Client: My target is a DUF305 domain-containing protein from Betaproteobacteria. The site is largely helical, with methionines and leucines lying among amides and charged groups, so an antibody Fv has to cover greasy surface while giving those polar groups partners.

The target sequence: MAPMHKGTAGPHDMKASMMMGMDGMQKMPMSGDTDKDFAMMMKLHHQQALNMAELELANGKSAEMKAMARQIIAAQKKEIAQFDKWLAKQK

The starting Fv: VH: EVQLVESGGGLVQPGGSLRLSCAASFFTLRYYRMNWVRQAPGKGLEWVSWIGVLEDFIYYADSVKGRFTISRDNAKNSLSLQMNSLRDEDTAVYYCARQRLNIFIGYIDVWGQGTTVTVSS VL: DIQMTQSPSSVSASVGDRVTITCRASQGIMYYLAWYQQKPGKAPKFLIYAASYLQSGVPSRFSGSGSGTDFTLTISSLQPEDFATYYCLQQISLLFTFGGGTKVEIK

Consultant: All the structures and binding effects here are computed rather than measured, and they may be mistaken. H: and L: mark the binder's heavy and light chains, and target residues have no prefix. Numbering runs sequentially along each chain, without an antibody scheme. Each variant is built on and compared with the baseline, the best design so far.

Client: What does L:M30F do in CDR-L1?

Consultant: Predicted affinity is about unchanged, so the baseline stays. Methionine lies against G24, M25 and L44, while phenylalanine keeps L44 and exchanges the others for M28. H:I103 also loses its backbone hydrogen bond to N51. One hydrophobic group seems to substitute for another without net benefit.

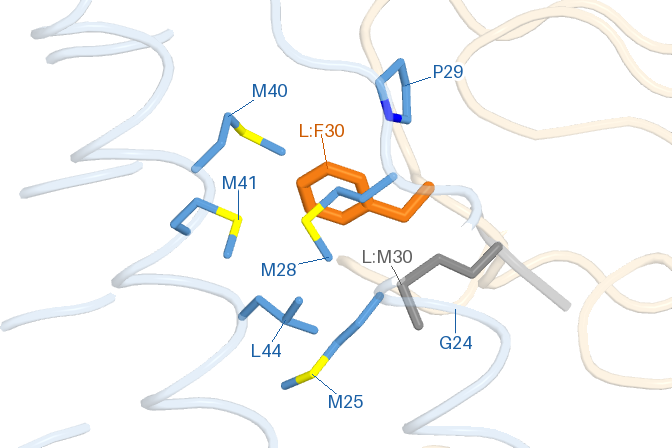
L:M30F near M25, M28 and L44, with the old side chain gray, the new one orange and target residues blue. Dashes in these pictures mark polar contacts in a single prediction; the discussion ignores those that don't recur across predictions.

Client: And H:R100F/L:L94N, in the two CDR3 loops?

Consultant: It ranks about level and is not kept. Either side chain at H:100 only grazes P11. L:N94 hydrogen-bonds to Q47, replacing leucine's packing against Q47 and L50. The pose shifts, and H:D56 gains a salt bridge to R70 while L:I92 loses its backbone bond to Q47, so gains and losses may cancel.

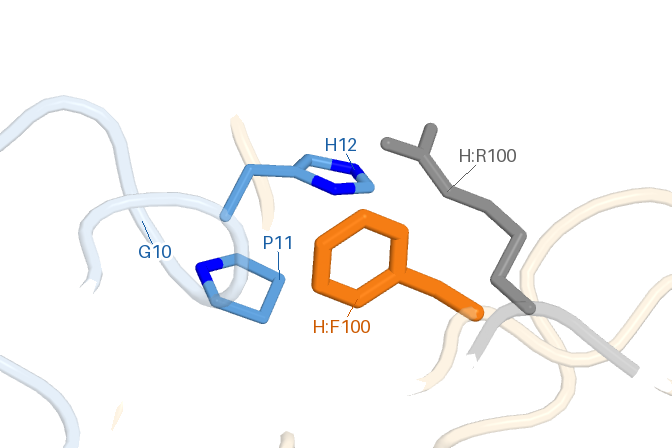
H:R100F beside G10, P11 and H12.

Client: What about H:F57L in CDR-H2?

Consultant: Predicted affinity increases greatly, making this the baseline. Leucine touches the same L50, E54, I73 and K77 as phenylalanine, but its neighbors rearrange. H:D56 now pairs with R70 and rests on I73, while H:V53 leaves L57 and H:L54 leaves R70. Farther off, H:R100 meets A9. The smaller, branched side chain probably fits this patch better and lets the loop settle.

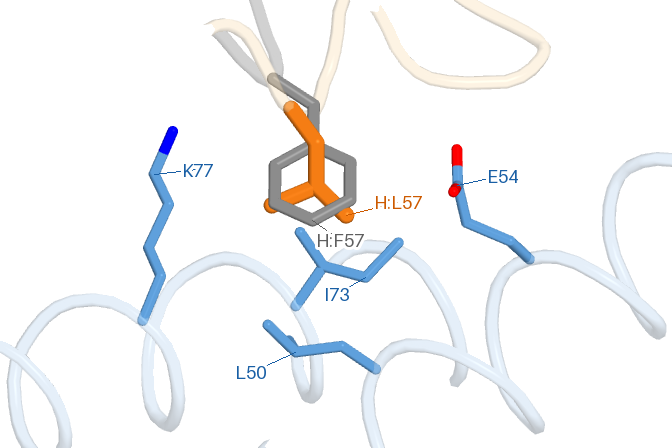
H:F57L among L50, E54, I73 and K77.

Client: How does H:T28Y/L:Y31N fare?

Consultant: It ranks better, and both CDR1 swaps carry forward. H:Y28 packs against M4, where threonine only brushed H5. L:N31 keeps the hydrogen bond to M20's backbone but gives up tyrosine's bond to G21 and its packing on M20 and G24. Framework L:S67 also reaches K27. This variant alone cannot apportion the credit.

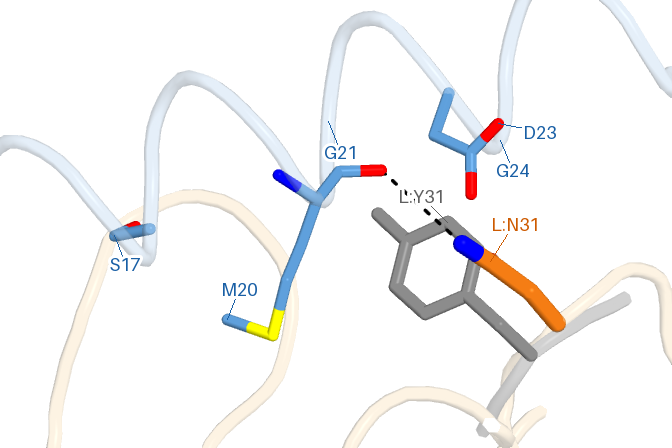
L:Y31N near M20, G21 and G24.

Client: What happens with L:I92F in CDR-L3?

Consultant: The swap is predicted to be tolerated, with no gain to carry forward. The backbone hydrogen bond to Q47 persists, and the ring adds packing on M40 and L44. The contacts do not explain why that extra coverage brings no benefit.

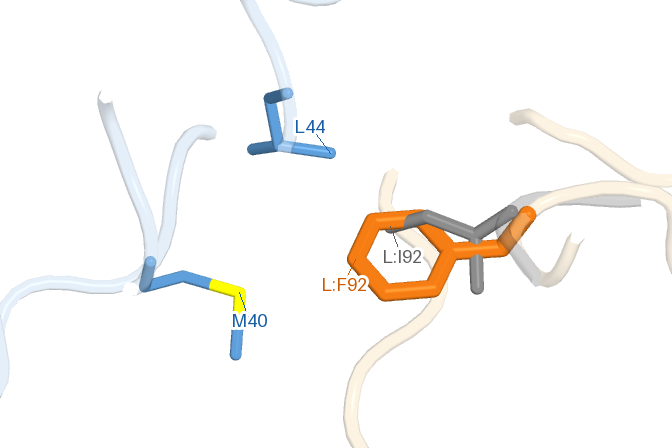
L:I92F beside M40 and L44.

Client: Suppose H:Y28T puts the threonine back?

Consultant: It ranks about the same, and the baseline keeps tyrosine. The M4 contact disappears, while H:V53 gains A58 and H:F104 gains a backbone bond to S17. Since the tyrosine looks dispensable, L:Y31N probably supplies the earlier pair's advantage.

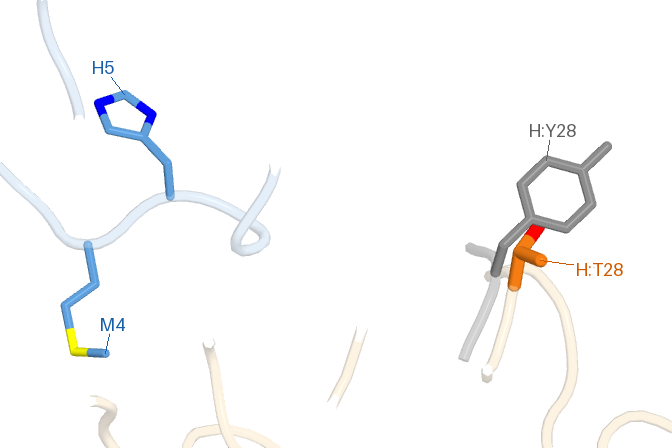
H:Y28T near M4 and H5.

Client: And H:G106H in CDR-H3?

Consultant: Predicted affinity holds steady, so glycine stays. It has no lasting target contact, and histidine only skims N51, while H:I105 picks up S17. There appears to be room for a side chain, though this one engages little.

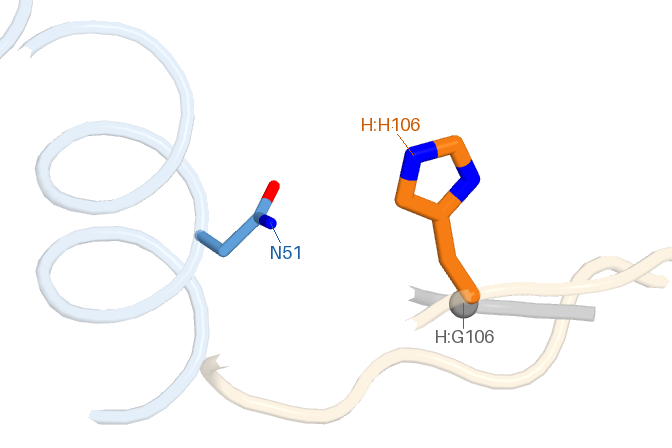
H:G106H beside N51.

Client: What of H:V53I/H:D56S/L:Y32F?

Consultant: That is a poorer predicted binder and is dropped. In CDR-H2, isoleucine preserves valine's E54 contacts and adds A58. In CDR-L1, either ring sits on L44. Serine, however, loses aspartate's salt bridge to R70, its packing on R70 and I73, and the backbone bond to K77. Removing the acid is the likeliest cause, though it is not isolated.

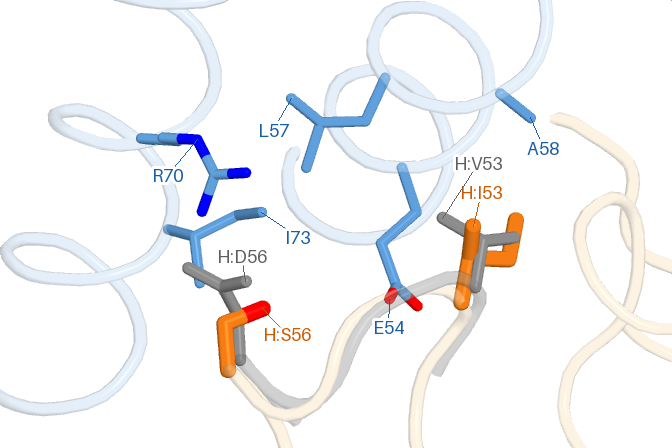
H:V53I/H:D56S with E54, A58, R70 and I73.

Client: How about H:V53Y/H:R100Y?

Consultant: Predicted affinity decreases sharply, and the baseline stands. H:Y53 keeps E54 and spreads onto L55 and A58. H:Y100 meets P11 but forfeits the salt bridge that arginine makes with D13 in this baseline. Packing by H:Y31 on N59, H:D56 on I73 and H:L101 on E54 also goes. Since the earlier variant with H:R100F is tolerated, crowding at H:53 is plausible, although the lost charge could matter here.

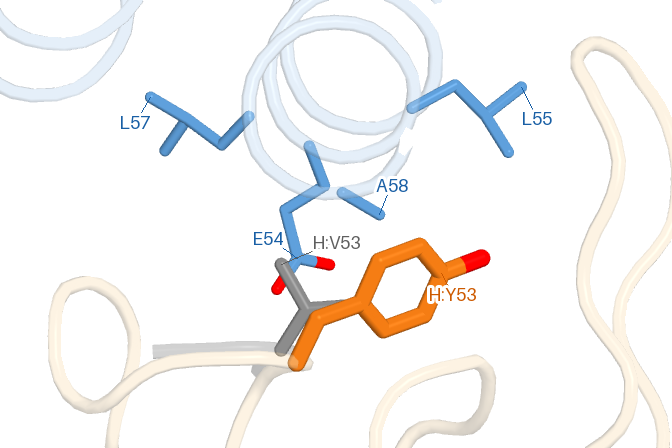
H:V53Y near E54, L55, L57 and A58.

Client: What does H:R30S/H:G52L/L:Y53F give?

Consultant: It ranks far worse and is set aside. Serine in CDR-H1 loses arginine's hydrogen bond to the A58 backbone, while phenylalanine in CDR-L2 still covers M20. Leucine presses on E54 and I73, where glycine hardly reached E54. That bulk may displace CDR-H2, since H:D56 loses I73 and K77, and H:L57 loses E54.

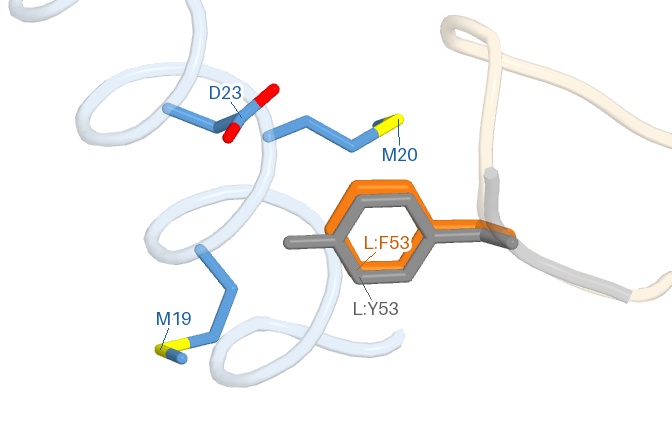
L:Y53F beside M19, M20 and D23.

Client: And H:R30Y/H:D56F/L:Y53I?

Consultant: The combination is predicted to be very damaging, so none of it is kept. H:Y30 rests on A58 without arginine's hydrogen bond, and L:I53 retains M20. H:F56 keeps R70 packing and the backbone bond to K77, but loses the salt bridge and I73. This again suggests that R70 favors an acidic partner, with the change at H:30 possibly contributing.

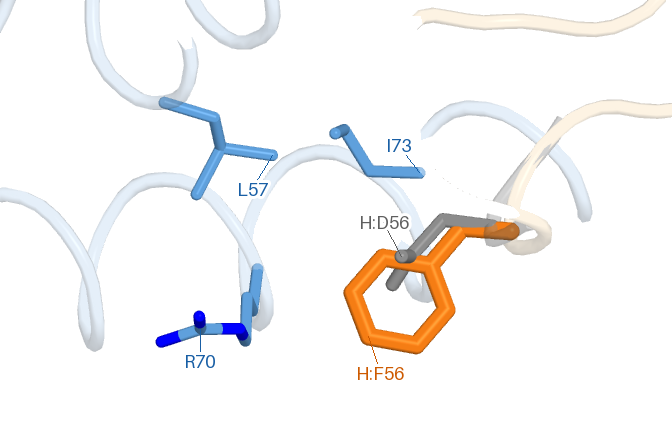
H:D56F near L57, R70 and I73.

Client: What about H:G52K/H:D56W/L:M30W?

Consultant: It is a much poorer predicted binder, leaving the baseline in place. No reliable bound arrangement emerges, so there are no new contacts to interpret. The swaps put a long side chain in place of the glycine near E54, remove the acid facing R70, and enlarge the residue on G24, M28 and L44. Any of these could be responsible.

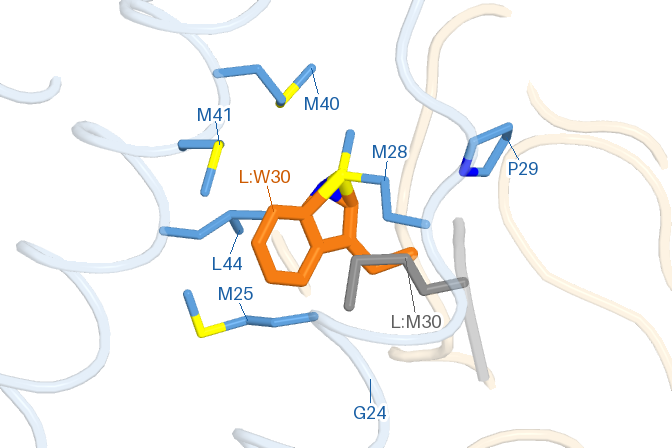
L:M30W with G24, M28, M40 and L44.

Client: How does H:Y59A/L:L94Y compare?

Consultant: It ranks far below the baseline and is discarded. H:Y59 in CDR-H2 only brushes K77, and alanine makes no stable contact. Tyrosine at L:94 keeps Q47 but trades I80 for L50. These modest changes hardly explain the drop. However, the H:D56 salt bridge to R70 also breaks, so the harm may be indirect.

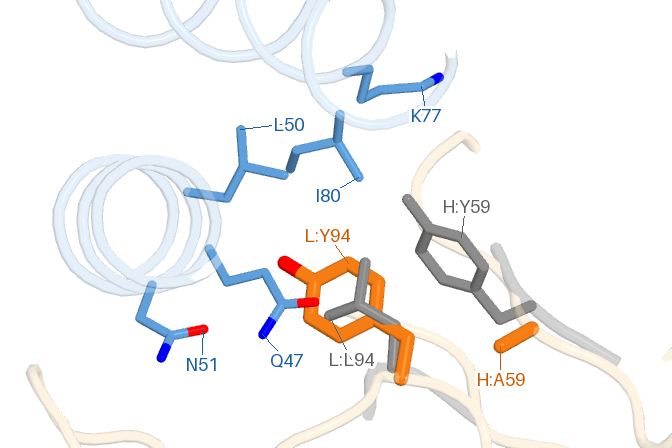
H:Y59A/L:L94Y near Q47, L50, K77 and I80.

Client: What follows from H:Y31T/H:G52N?

Consultant: A large decrease in predicted affinity, so neither swap stays. Threonine in CDR-H1 retains A58 but loses tyrosine's reach to K6, G7 and N59. Asparagine hydrogen-bonds to E54, yet the bonds from H:V53 to E54 and H:R30 to A58 vanish, as does the R70 salt bridge. The new bond seems poor compensation for a disturbed network.

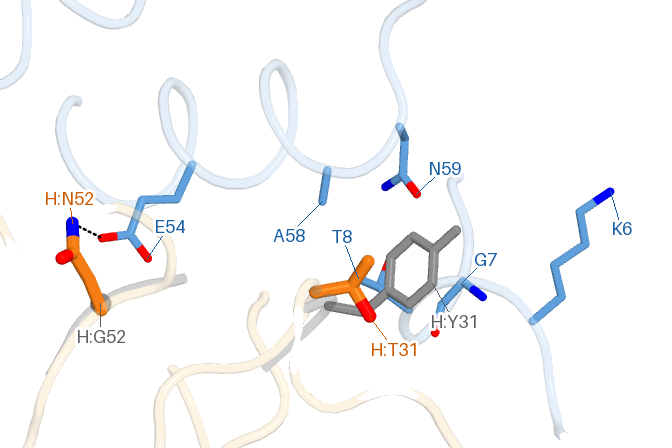
H:Y31T/H:G52N with K6, G7, E54, A58 and N59.

Client: And H:G106H/L:M30F/L:I92F together?

Consultant: This is predicted to be advantageous and becomes the baseline. H:H106 hydrogen-bonds to N51, where glycine offered nothing. L:F30 covers M25, M28, M40, M41 and L44, compared with methionine's G24, M28 and L44. L:F92 adds M40, K43 and L44 while keeping the backbone bond to Q47. Each swap is neutral alone, although L:M30F is judged that way on the starting design. The rings may support each other on their shared methionine-rich patch, but no single swap earns the credit.

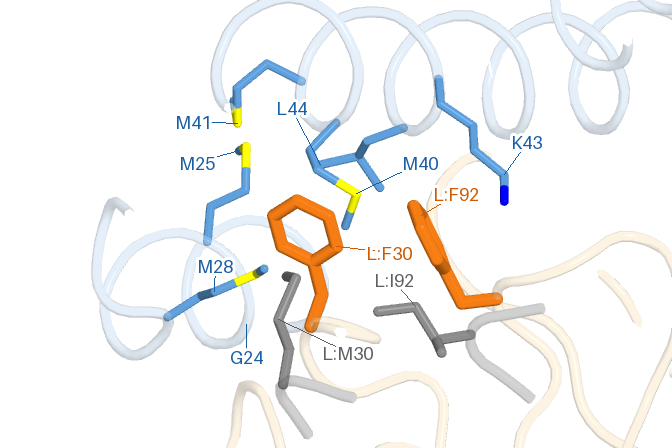
L:M30F/L:I92F among M25, M28, M40, M41, K43 and L44.

Client: What does H:Y32N/L:I29V change in the CDR1 loops?

Consultant: Predicted affinity scarcely moves, and the baseline holds. Asparagine only grazes K6 and G7, where tyrosine packed on G7, and either residue at L:29 hardly meets M28. H:F26 and H:Y28 gain backbone-to-backbone bonds with the target's H5, and H:F27 packs against it, perhaps offsetting the lost ring.

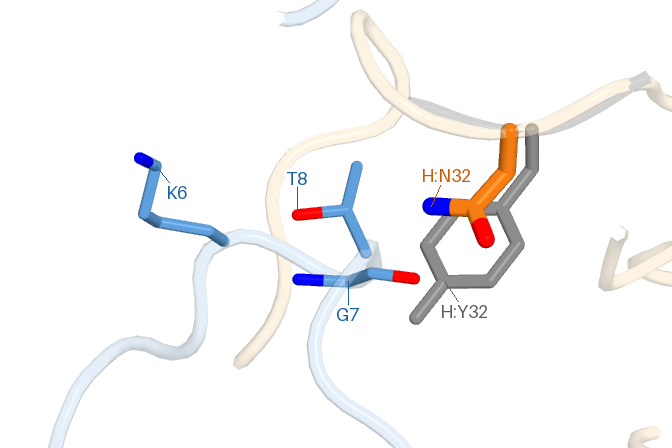
H:Y32N beside K6, G7 and T8.

Client: Which design ranks best overall?

Consultant: The one carrying H:T28Y/H:F57L/H:G106H/L:M30F/L:Y31N/L:I92F. It is a far better predicted binder than the start, with a confidently modelled interface.

Its sequence: VH: EVQLVESGGGLVQPGGSLRLSCAASFFYLRYYRMNWVRQAPGKGLEWVSWIGVLEDLIYYADSVKGRFTISRDNAKNSLSLQMNSLRDEDTAVYYCARQRLNIFIHYIDVWGQGTTVTVSS VL: DIQMTQSPSSVSASVGDRVTITCRASQGIFNYLAWYQQKPGKAPKFLIYAASYLQSGVPSRFSGSGSGTDFTLTISSLQPEDFATYYCLQQFSLLFTFGGGTKVEIK

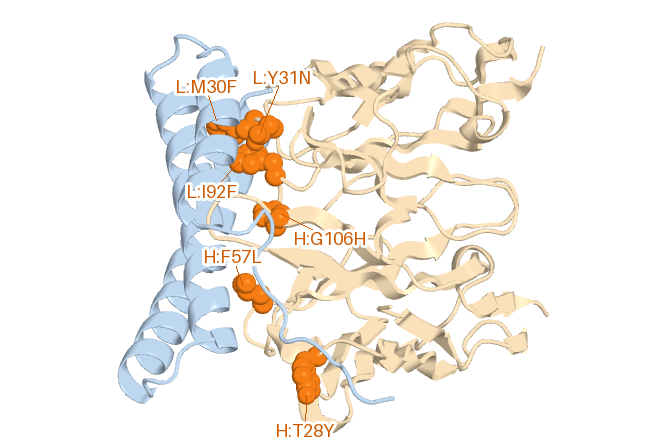
The whole final complex, with the target pale blue, the binder pale orange and side chains that differ from the start as orange spheres.

Client: So what does this target want from a binder?

Consultant: The predictions most clearly favor leucine over phenylalanine at H:57, against L50, E54, I73 and K77. Around it they favor an acid at H:56 facing R70, glycine at H:52 and compact valine at H:53, though that evidence comes from combined swaps.

On the light chain, they favor phenylalanines at L:30 and L:92 over M40 and L44, in combination with H:H106 bonding to N51. A small polar asparagine suits L:31, beside M20's backbone. The modelled interface also rests on positions these variants leave untested: H:R33 pairs with E54, H:N102 bonds to S17, and hydrophobic H:L101, H:I103 and H:F104 cover L55, M14, M52 and M18.

The predictions argue against enlarging H:52, putting a ring at H:53 or removing the H:56 acid. They also suggest caution about trimming H:Y31 or H:Y59, replacing H:R30, or placing tyrosine at L:94. Extra packing or a new hydrogen bond tends not to pay when it costs the existing contacts around E54, R70 and I73.